Researcher: The target is coenzyme PQQ synthesis protein D from Caldicellulosiruptor. The site is mostly strand, with greasy side chains among charged and polar ones. How does a helical minibinder cover the former while satisfying the latter?

Target sequence: MFKKNEFINVRQETEEEYIFFNTKTGETFLLNDIGYIIFECALKSMSMSDLVKNVCQKTNDDIEVANKTIENFIKILLEKNILIQGDTKE

Starting binder: MERERRERRARRLIRTFQEIVEDFAEELRELPPEEREERKEVFLDNFEELFSGYRGDPEYEELFEEAREAFREVLNQ

Co-folded model of the target and the binder:
């Protein structure tokens, strides 16, 4: 469904901090552990519904409470060019 | 323990920026001058934002200034 932008390099700096930097633009983004979980699930999931379920399984959040927040975070990752939409239009 | 964690975080973040600034400087040289300045500001603003939690501590402010000066030199090549 989603792919990582090839110019984004990811490093875990601490237990709860991940640095995403764009080697082409110089932009840097700090994600916490939950943001990283959302990023990883986005790369593995077949649909938005699966993505939300997978994230909530790892975070122990209620799907109905977290659904919109997760979707909005994915939109942010797309806007920042961290994620690229895969070939999944059906 | 919190102080040690904060110090390790600060030094790792500076190292990370040191590693990317050289590649970034190469990319900037391919851009028009006005766009170059805009992206330099993005880079330095991002760096300052990540270190905003360290302001007020003289030891970290010295470390921060040293790093910022070094990055500016690389970006202006």
């Amino acid at each position: 469904m989603f792919k990582k932008n090839e110019f984004i390099n990811v490093r875990q700096e601490t237990e709860e901090e991940y640095i995403f930097f764009n080697t082409k633009t110089g932009e840097t983004f700090l994600l916490n552990d939950i943001g990283y979980i959302i990023f990883e699930c986005a790369l593995k999931s077949m649909s938005m519904s699966d993505l939300v379920k997978n994230v909530c399984q790892k975070t122990n959040d209620d799907i109905e409470v977290a659904n919109k927040t997760i979707e909005n975070f994915i939109k942010i990752l797309l806007e920042k060019n961290i994620l690229i939409q895969g070939d999944t239009k059906e | 323990m919190e102080r040690e964690r904060r110090e390790r975080r600060a030094r790792r973040l500076i190292r990370t920026f040191q590693e990317i600034v050289e590649d970034f400087a190469e990319e900037l040289r391919e851009l028009p001058p006005e766009e170059r300045e805009e992206r330099k500001e993005v880079f330095l603003d991002n760096f300052e934002e990540l270190f905003s939690g360290y302001r007020g501590d003289p030891e970290y402010e010295e470390l921060f200034e040293e790093a910022r000066e070094a990055f500016r030199e690389v970006l202006n090549q």

Modeller: All structures and outcomes here are computed predictions about the interface, not measurements. The starting binder has no reliable placement on the target.

Researcher: Does the binder mutation R12M improve binding?

Modeller: No, it is predicted to bind worse. Neither version of this first-helix position gives a trustworthy complex, so contacts cannot explain why. We keep the starting sequence.

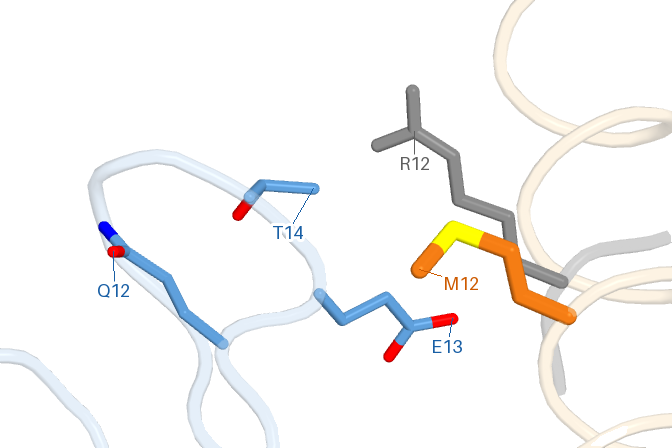
R12M near target Q12, E13 and T14, with the old side chain gray, the new one orange and target residues blue. These views use one predicted model apiece and draw its polar contacts as dashes; the text goes by what most predictions agree on, which may be fewer bonds.

Researcher: Do N46S and L50I together undermine the working design?

Modeller: No, they improve greatly on its predicted binding, and a defined complex appears. On the second helix, S46 rests against target T28 and hydrogen-bonds to its backbone, while I50 lies against target T28 and L30. A small hydroxyl and a branched hydrocarbon plausibly suit this strand, though this step cannot divide the credit. Both join the working design.

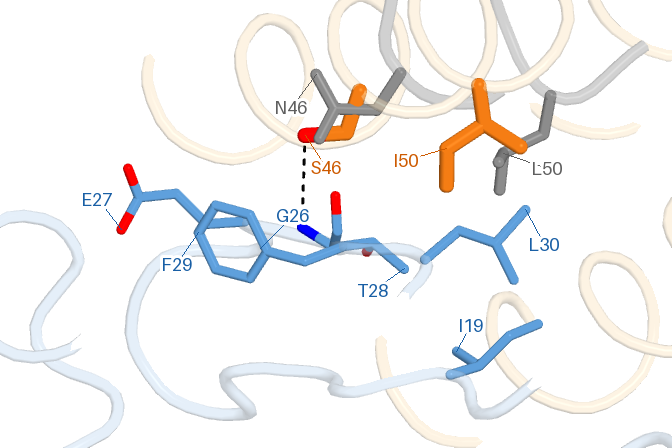
N46S and L50I with target I19 and G26 through L30.

Researcher: What is your verdict on F24L?

Modeller: Very unfavourable; predicted binding drops sharply. F24, on the first helix, covers target F21, T25 and G26, and with leucine the placement becomes uncertain. Glycine leaves the backbone exposed, which probably suits a flat ring. F24 stays.

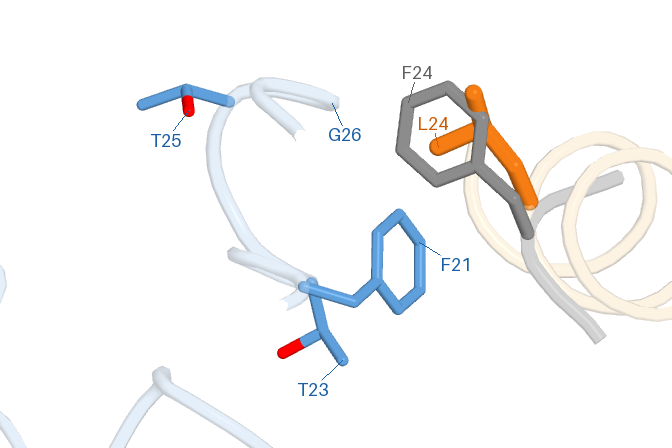
F24L with target F21, T23, T25 and G26.

Researcher: Do E19P and I50V leave the target more firmly bound?

Modeller: No, far less firmly in the prediction, with no dependable arrangement left. Binder E19 had a salt bridge to target R11, and I50 touched target T28 and L30. Proline removes the charge and can disrupt a helix, while valine shortens the reach. Either could be responsible, and neither is kept.

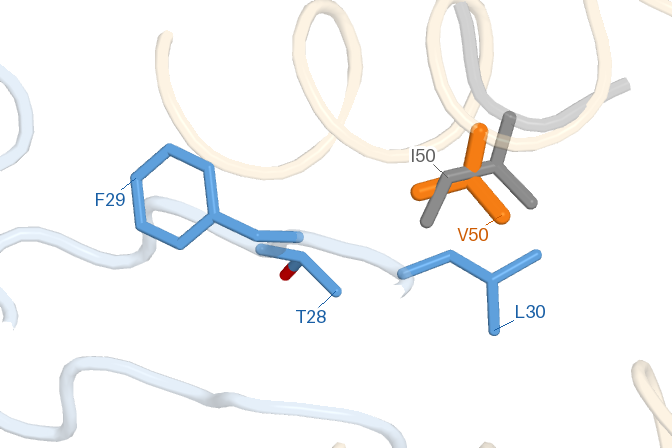
I50V with target T28, F29 and L30.

Researcher: How is binding affected by R9M?

Modeller: Very negatively, as modelled. R9, early in the first helix, lies against target E17 and forms a salt bridge with it. Methionine only grazes that glutamate. It is long but uncharged, so the charge pair probably matters, and R9 remains.

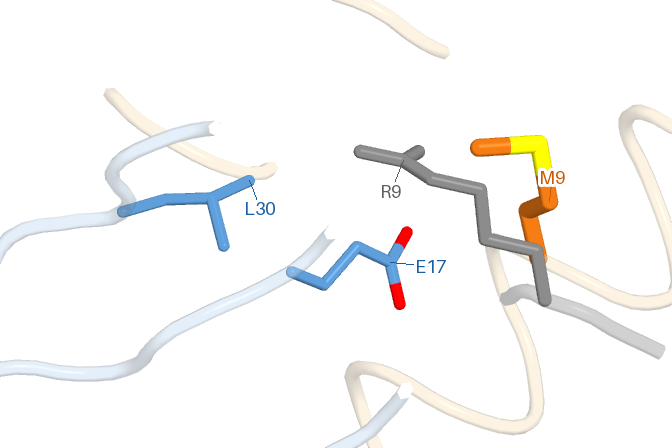
R9M with target E17 and L30.

Researcher: Does combining R9T with S46N help?

Modeller: No, predicted binding is much worse, and the binder has no clear position. Threonine cannot replace the salt bridge to target E17, and asparagine may fit poorly where serine bonded to the backbone of target T28. Losing R9 was already costly, so this says little about S46 alone. Both are discarded.

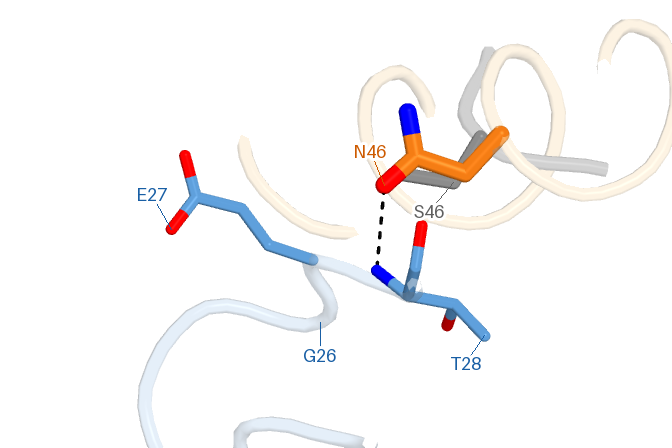
S46N with target G26, E27 and T28.

Researcher: Does E19W undermine the working design?

Modeller: Yes, it weakens predicted binding. The glutamate pairs with target R11, whereas tryptophan finds no lasting contact. Bulk seems a poor substitute for a complementary charge, so E19 stays.

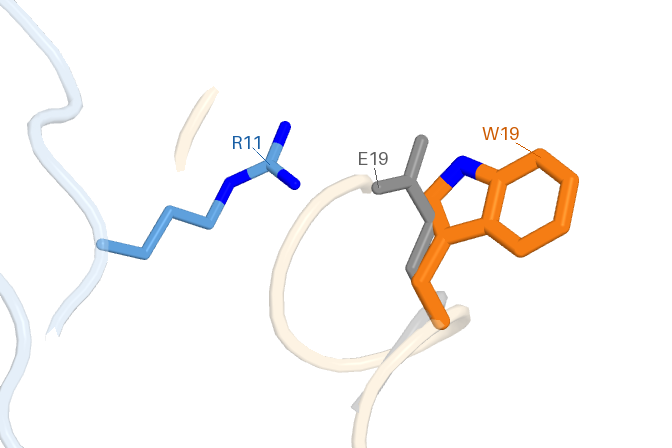
E19W with target R11.

Researcher: What verdict does F24M get?

Modeller: Strongly unfavourable; expected binding falls a long way. The ring's contacts with target F21, T25 and G26 give way to an unresolved complex. As with leucine, being hydrophobic appears insufficient without the aromatic shape. We retain F24.

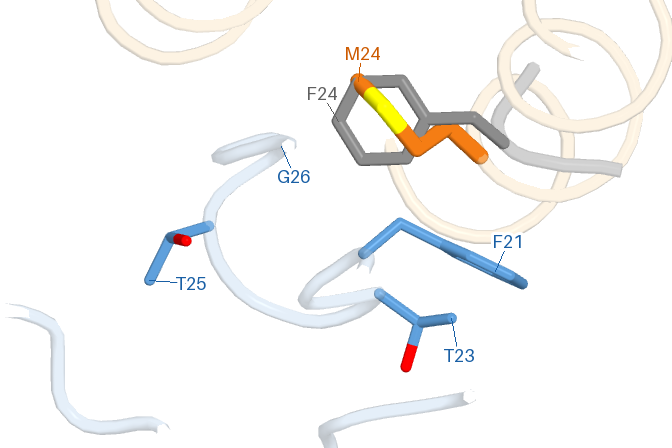
F24M with target F21, T23, T25 and G26.

Researcher: Is the target held more firmly with F17V?

Modeller: No, much less firmly, by prediction. Binder F17 reaches from the first helix to target T28, and with valine no convincing placement emerges. Valine is shorter and less suited to helices, and either might hurt. F17 remains.

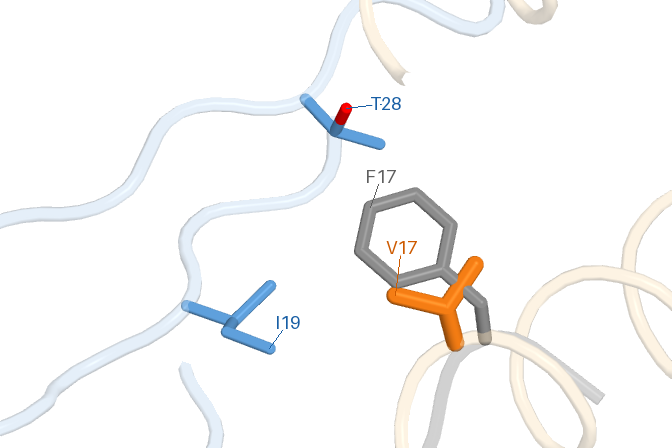
F17V with target I19 and T28.

Researcher: What does R39T do to binding?

Modeller: It lowers it in the model. R39, on the second helix, touches target T25 and hydrogen-bonds to the backbone of target K24. Threonine keeps only the T25 contact, presumably being too short to reach that loop's backbone. Binder F17 gains target I19, and binder F24 trades target T25 for T23, but these shifts do not compensate. R39 stays.

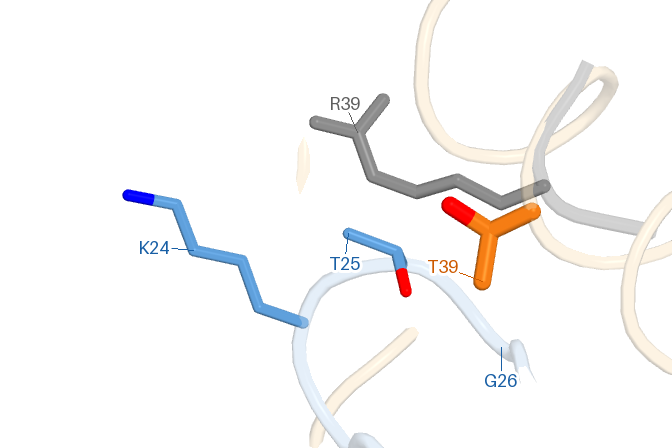
R39T with target K24, T25 and G26.

Researcher: Does I50L make the binder better?

Modeller: No, it is expected to bind worse. Isoleucine meets target T28 and L30, while leucine meets target F29 instead, and binder S46 picks up target E27. The two side chains are isomers, so branching probably sets the fit. This isolates a contribution from I50 in the earlier pair, and we keep it.

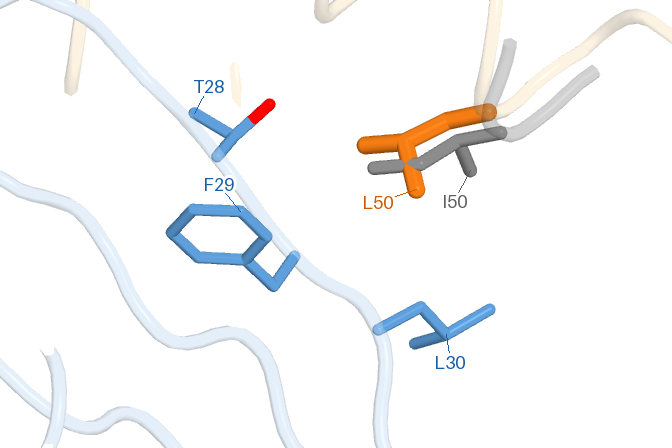
I50L with target T28, F29 and L30.

Researcher: Do F24Y and F43L undermine the working design?

Modeller: Yes, severely, according to the prediction. Tyrosine still covers target F21 and G26, swaps T25 for T23, and adds a hydrogen bond to the G26 backbone. On the second helix, F43 sat against target F21 and G26, but leucine merely brushes them and T28. That looser packing may outweigh the new bond, although neither mutation is isolated. Both are dropped.

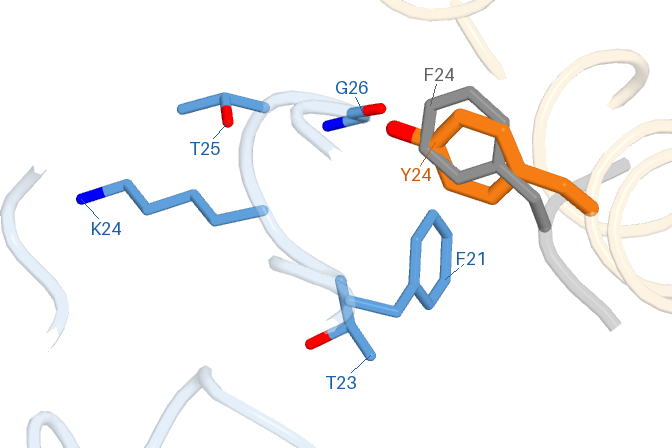
F24Y with target F21 and T23 through G26.

Researcher: Your verdict on R12H?

Modeller: Unfavourable; computed binding goes down. R12 leans on target T14, while histidine only skims target E13, though binder F24 gains target T23. A long, positive side chain may suit this acidic neighbourhood, which would also fit the methionine result. R12 remains.

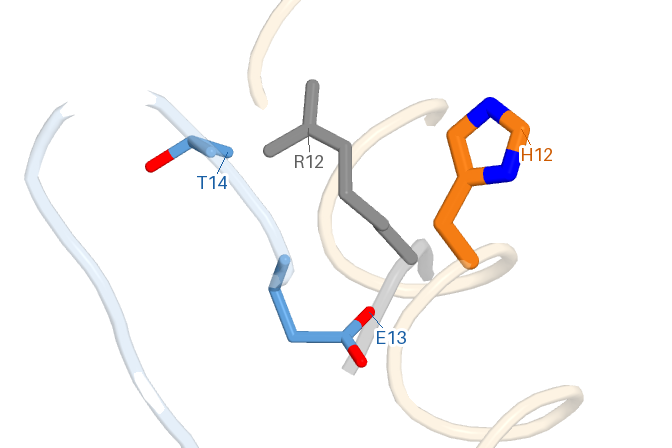
R12H with target E13 and T14.

Researcher: Does L13R give a firmer hold?

Modeller: No, the predicted hold is far weaker. Binder L13, on the first helix, hardly reaches target E17 and I19. Arginine forms salt bridges with target E13 and E17, plus packing and a backbone hydrogen bond with E13, and binder F17 gains target I19. These contacts look attractive and do not explain the loss. L13 stays.

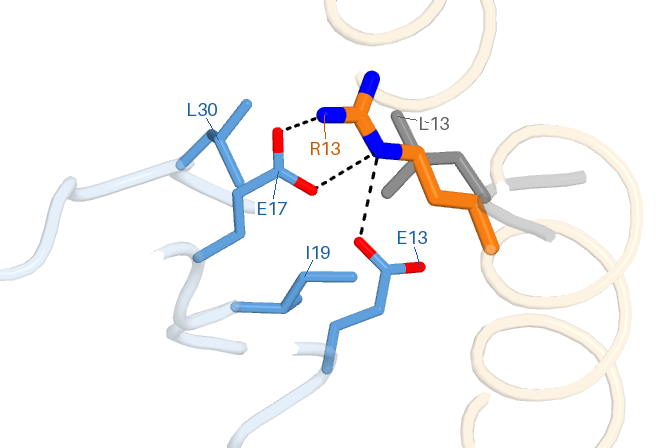
L13R with target E13, E17, I19 and L30.

Researcher: How does I20L affect binding?

Modeller: Positively, in the prediction. Both side chains reach from the first helix to target F21. Binder F24 gains target T23, while binder T16 loses target I19. The contacts give no clear cause, but leucine generally favours helices and may sit better against the ring. L20 joins the working design.

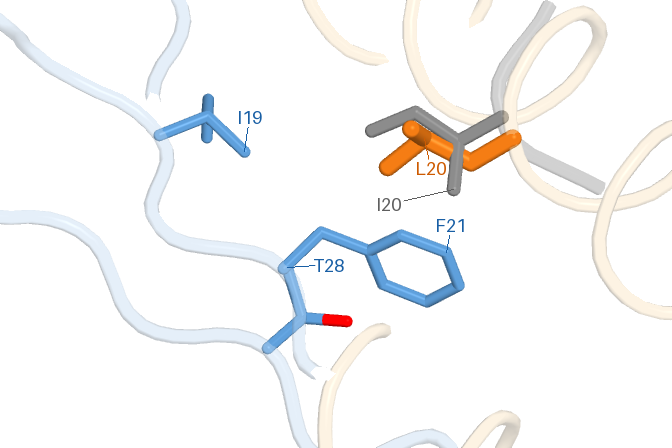
I20L with target I19, F21 and T28.

Researcher: Does the binder mutation E27L improve binding?

Modeller: Yes, predicted binding goes up. The first-helix glutamate scarcely meets target T23, whereas leucine settles against it, and binder F24 gives up that contact. A nonpolar side chain probably suits the threonine's methyl group better than a charge does. L27 is carried forward.

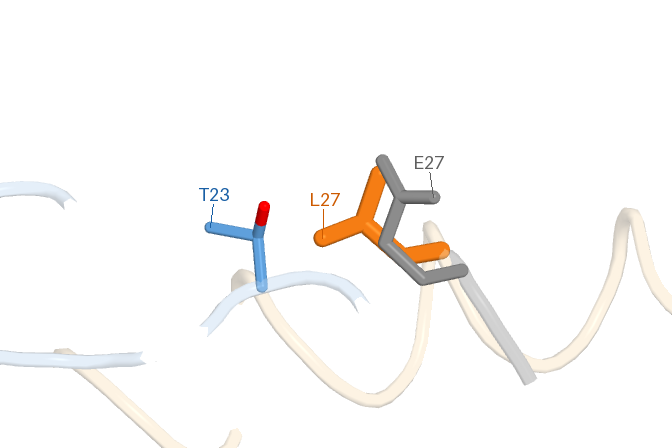
E27L with target T23.

Researcher: Do V42T and Y60V undermine the working design?

Modeller: Yes, modelled binding declines. Position 42, on the second helix, touches target E27 either way, and position 60, on the third, has no persistent target contact in either form. The contacts leave the decline unexplained, and neither mutation is kept.

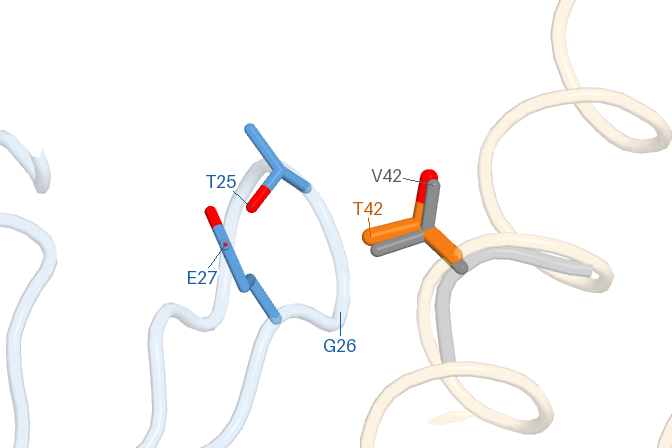
V42T with target T25, G26 and E27.

Researcher: Which design comes out best?

Modeller: The one carrying I20L, E27L, N46S and L50I. It has a confidently predicted interface and is expected to bind far better than the start.

Final binder: MERERRERRARRLIRTFQELVEDFAELLRELPPEEREERKEVFLDSFEEIFSGYRGDPEYEELFEEAREAFREVLNQ

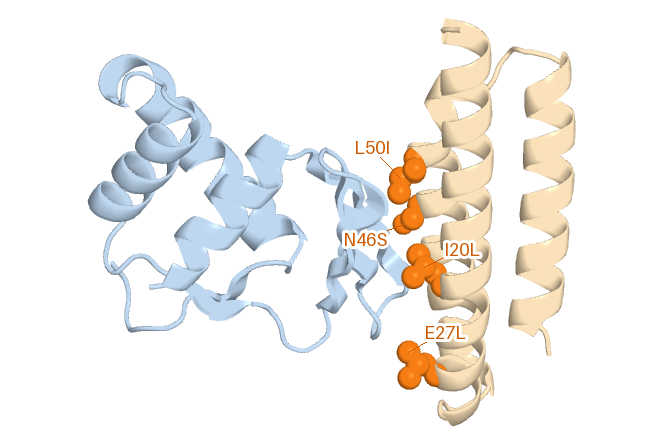
The final complex, with the target pale blue, the binder pale orange and side chains that differ from the start as orange spheres.

Researcher: So what does this target want from a binder?

Modeller: The predictions favour a hydrophobic cluster around target F21 and the neighbouring loop: aromatic F24 and F43, with leucines at binder positions 20 and 27. Along target T28 to L30, they favour a large F17, a small S46 that bonds to the backbone, and I50 over leucine. The evidence for F43 and S46 rests mainly on paired mutations.

Around that cluster, they favour complementary charges: binder R9 and R12 pairing with target E17, and binder E19 with target R11. Binder R39 supplies a long hydrogen-bond donor for the backbone of target K24. They argue against removing those charges, replacing the rings with nonaromatic side chains, or putting arginine at binder position 13, where extra salt bridges come with much weaker predicted binding.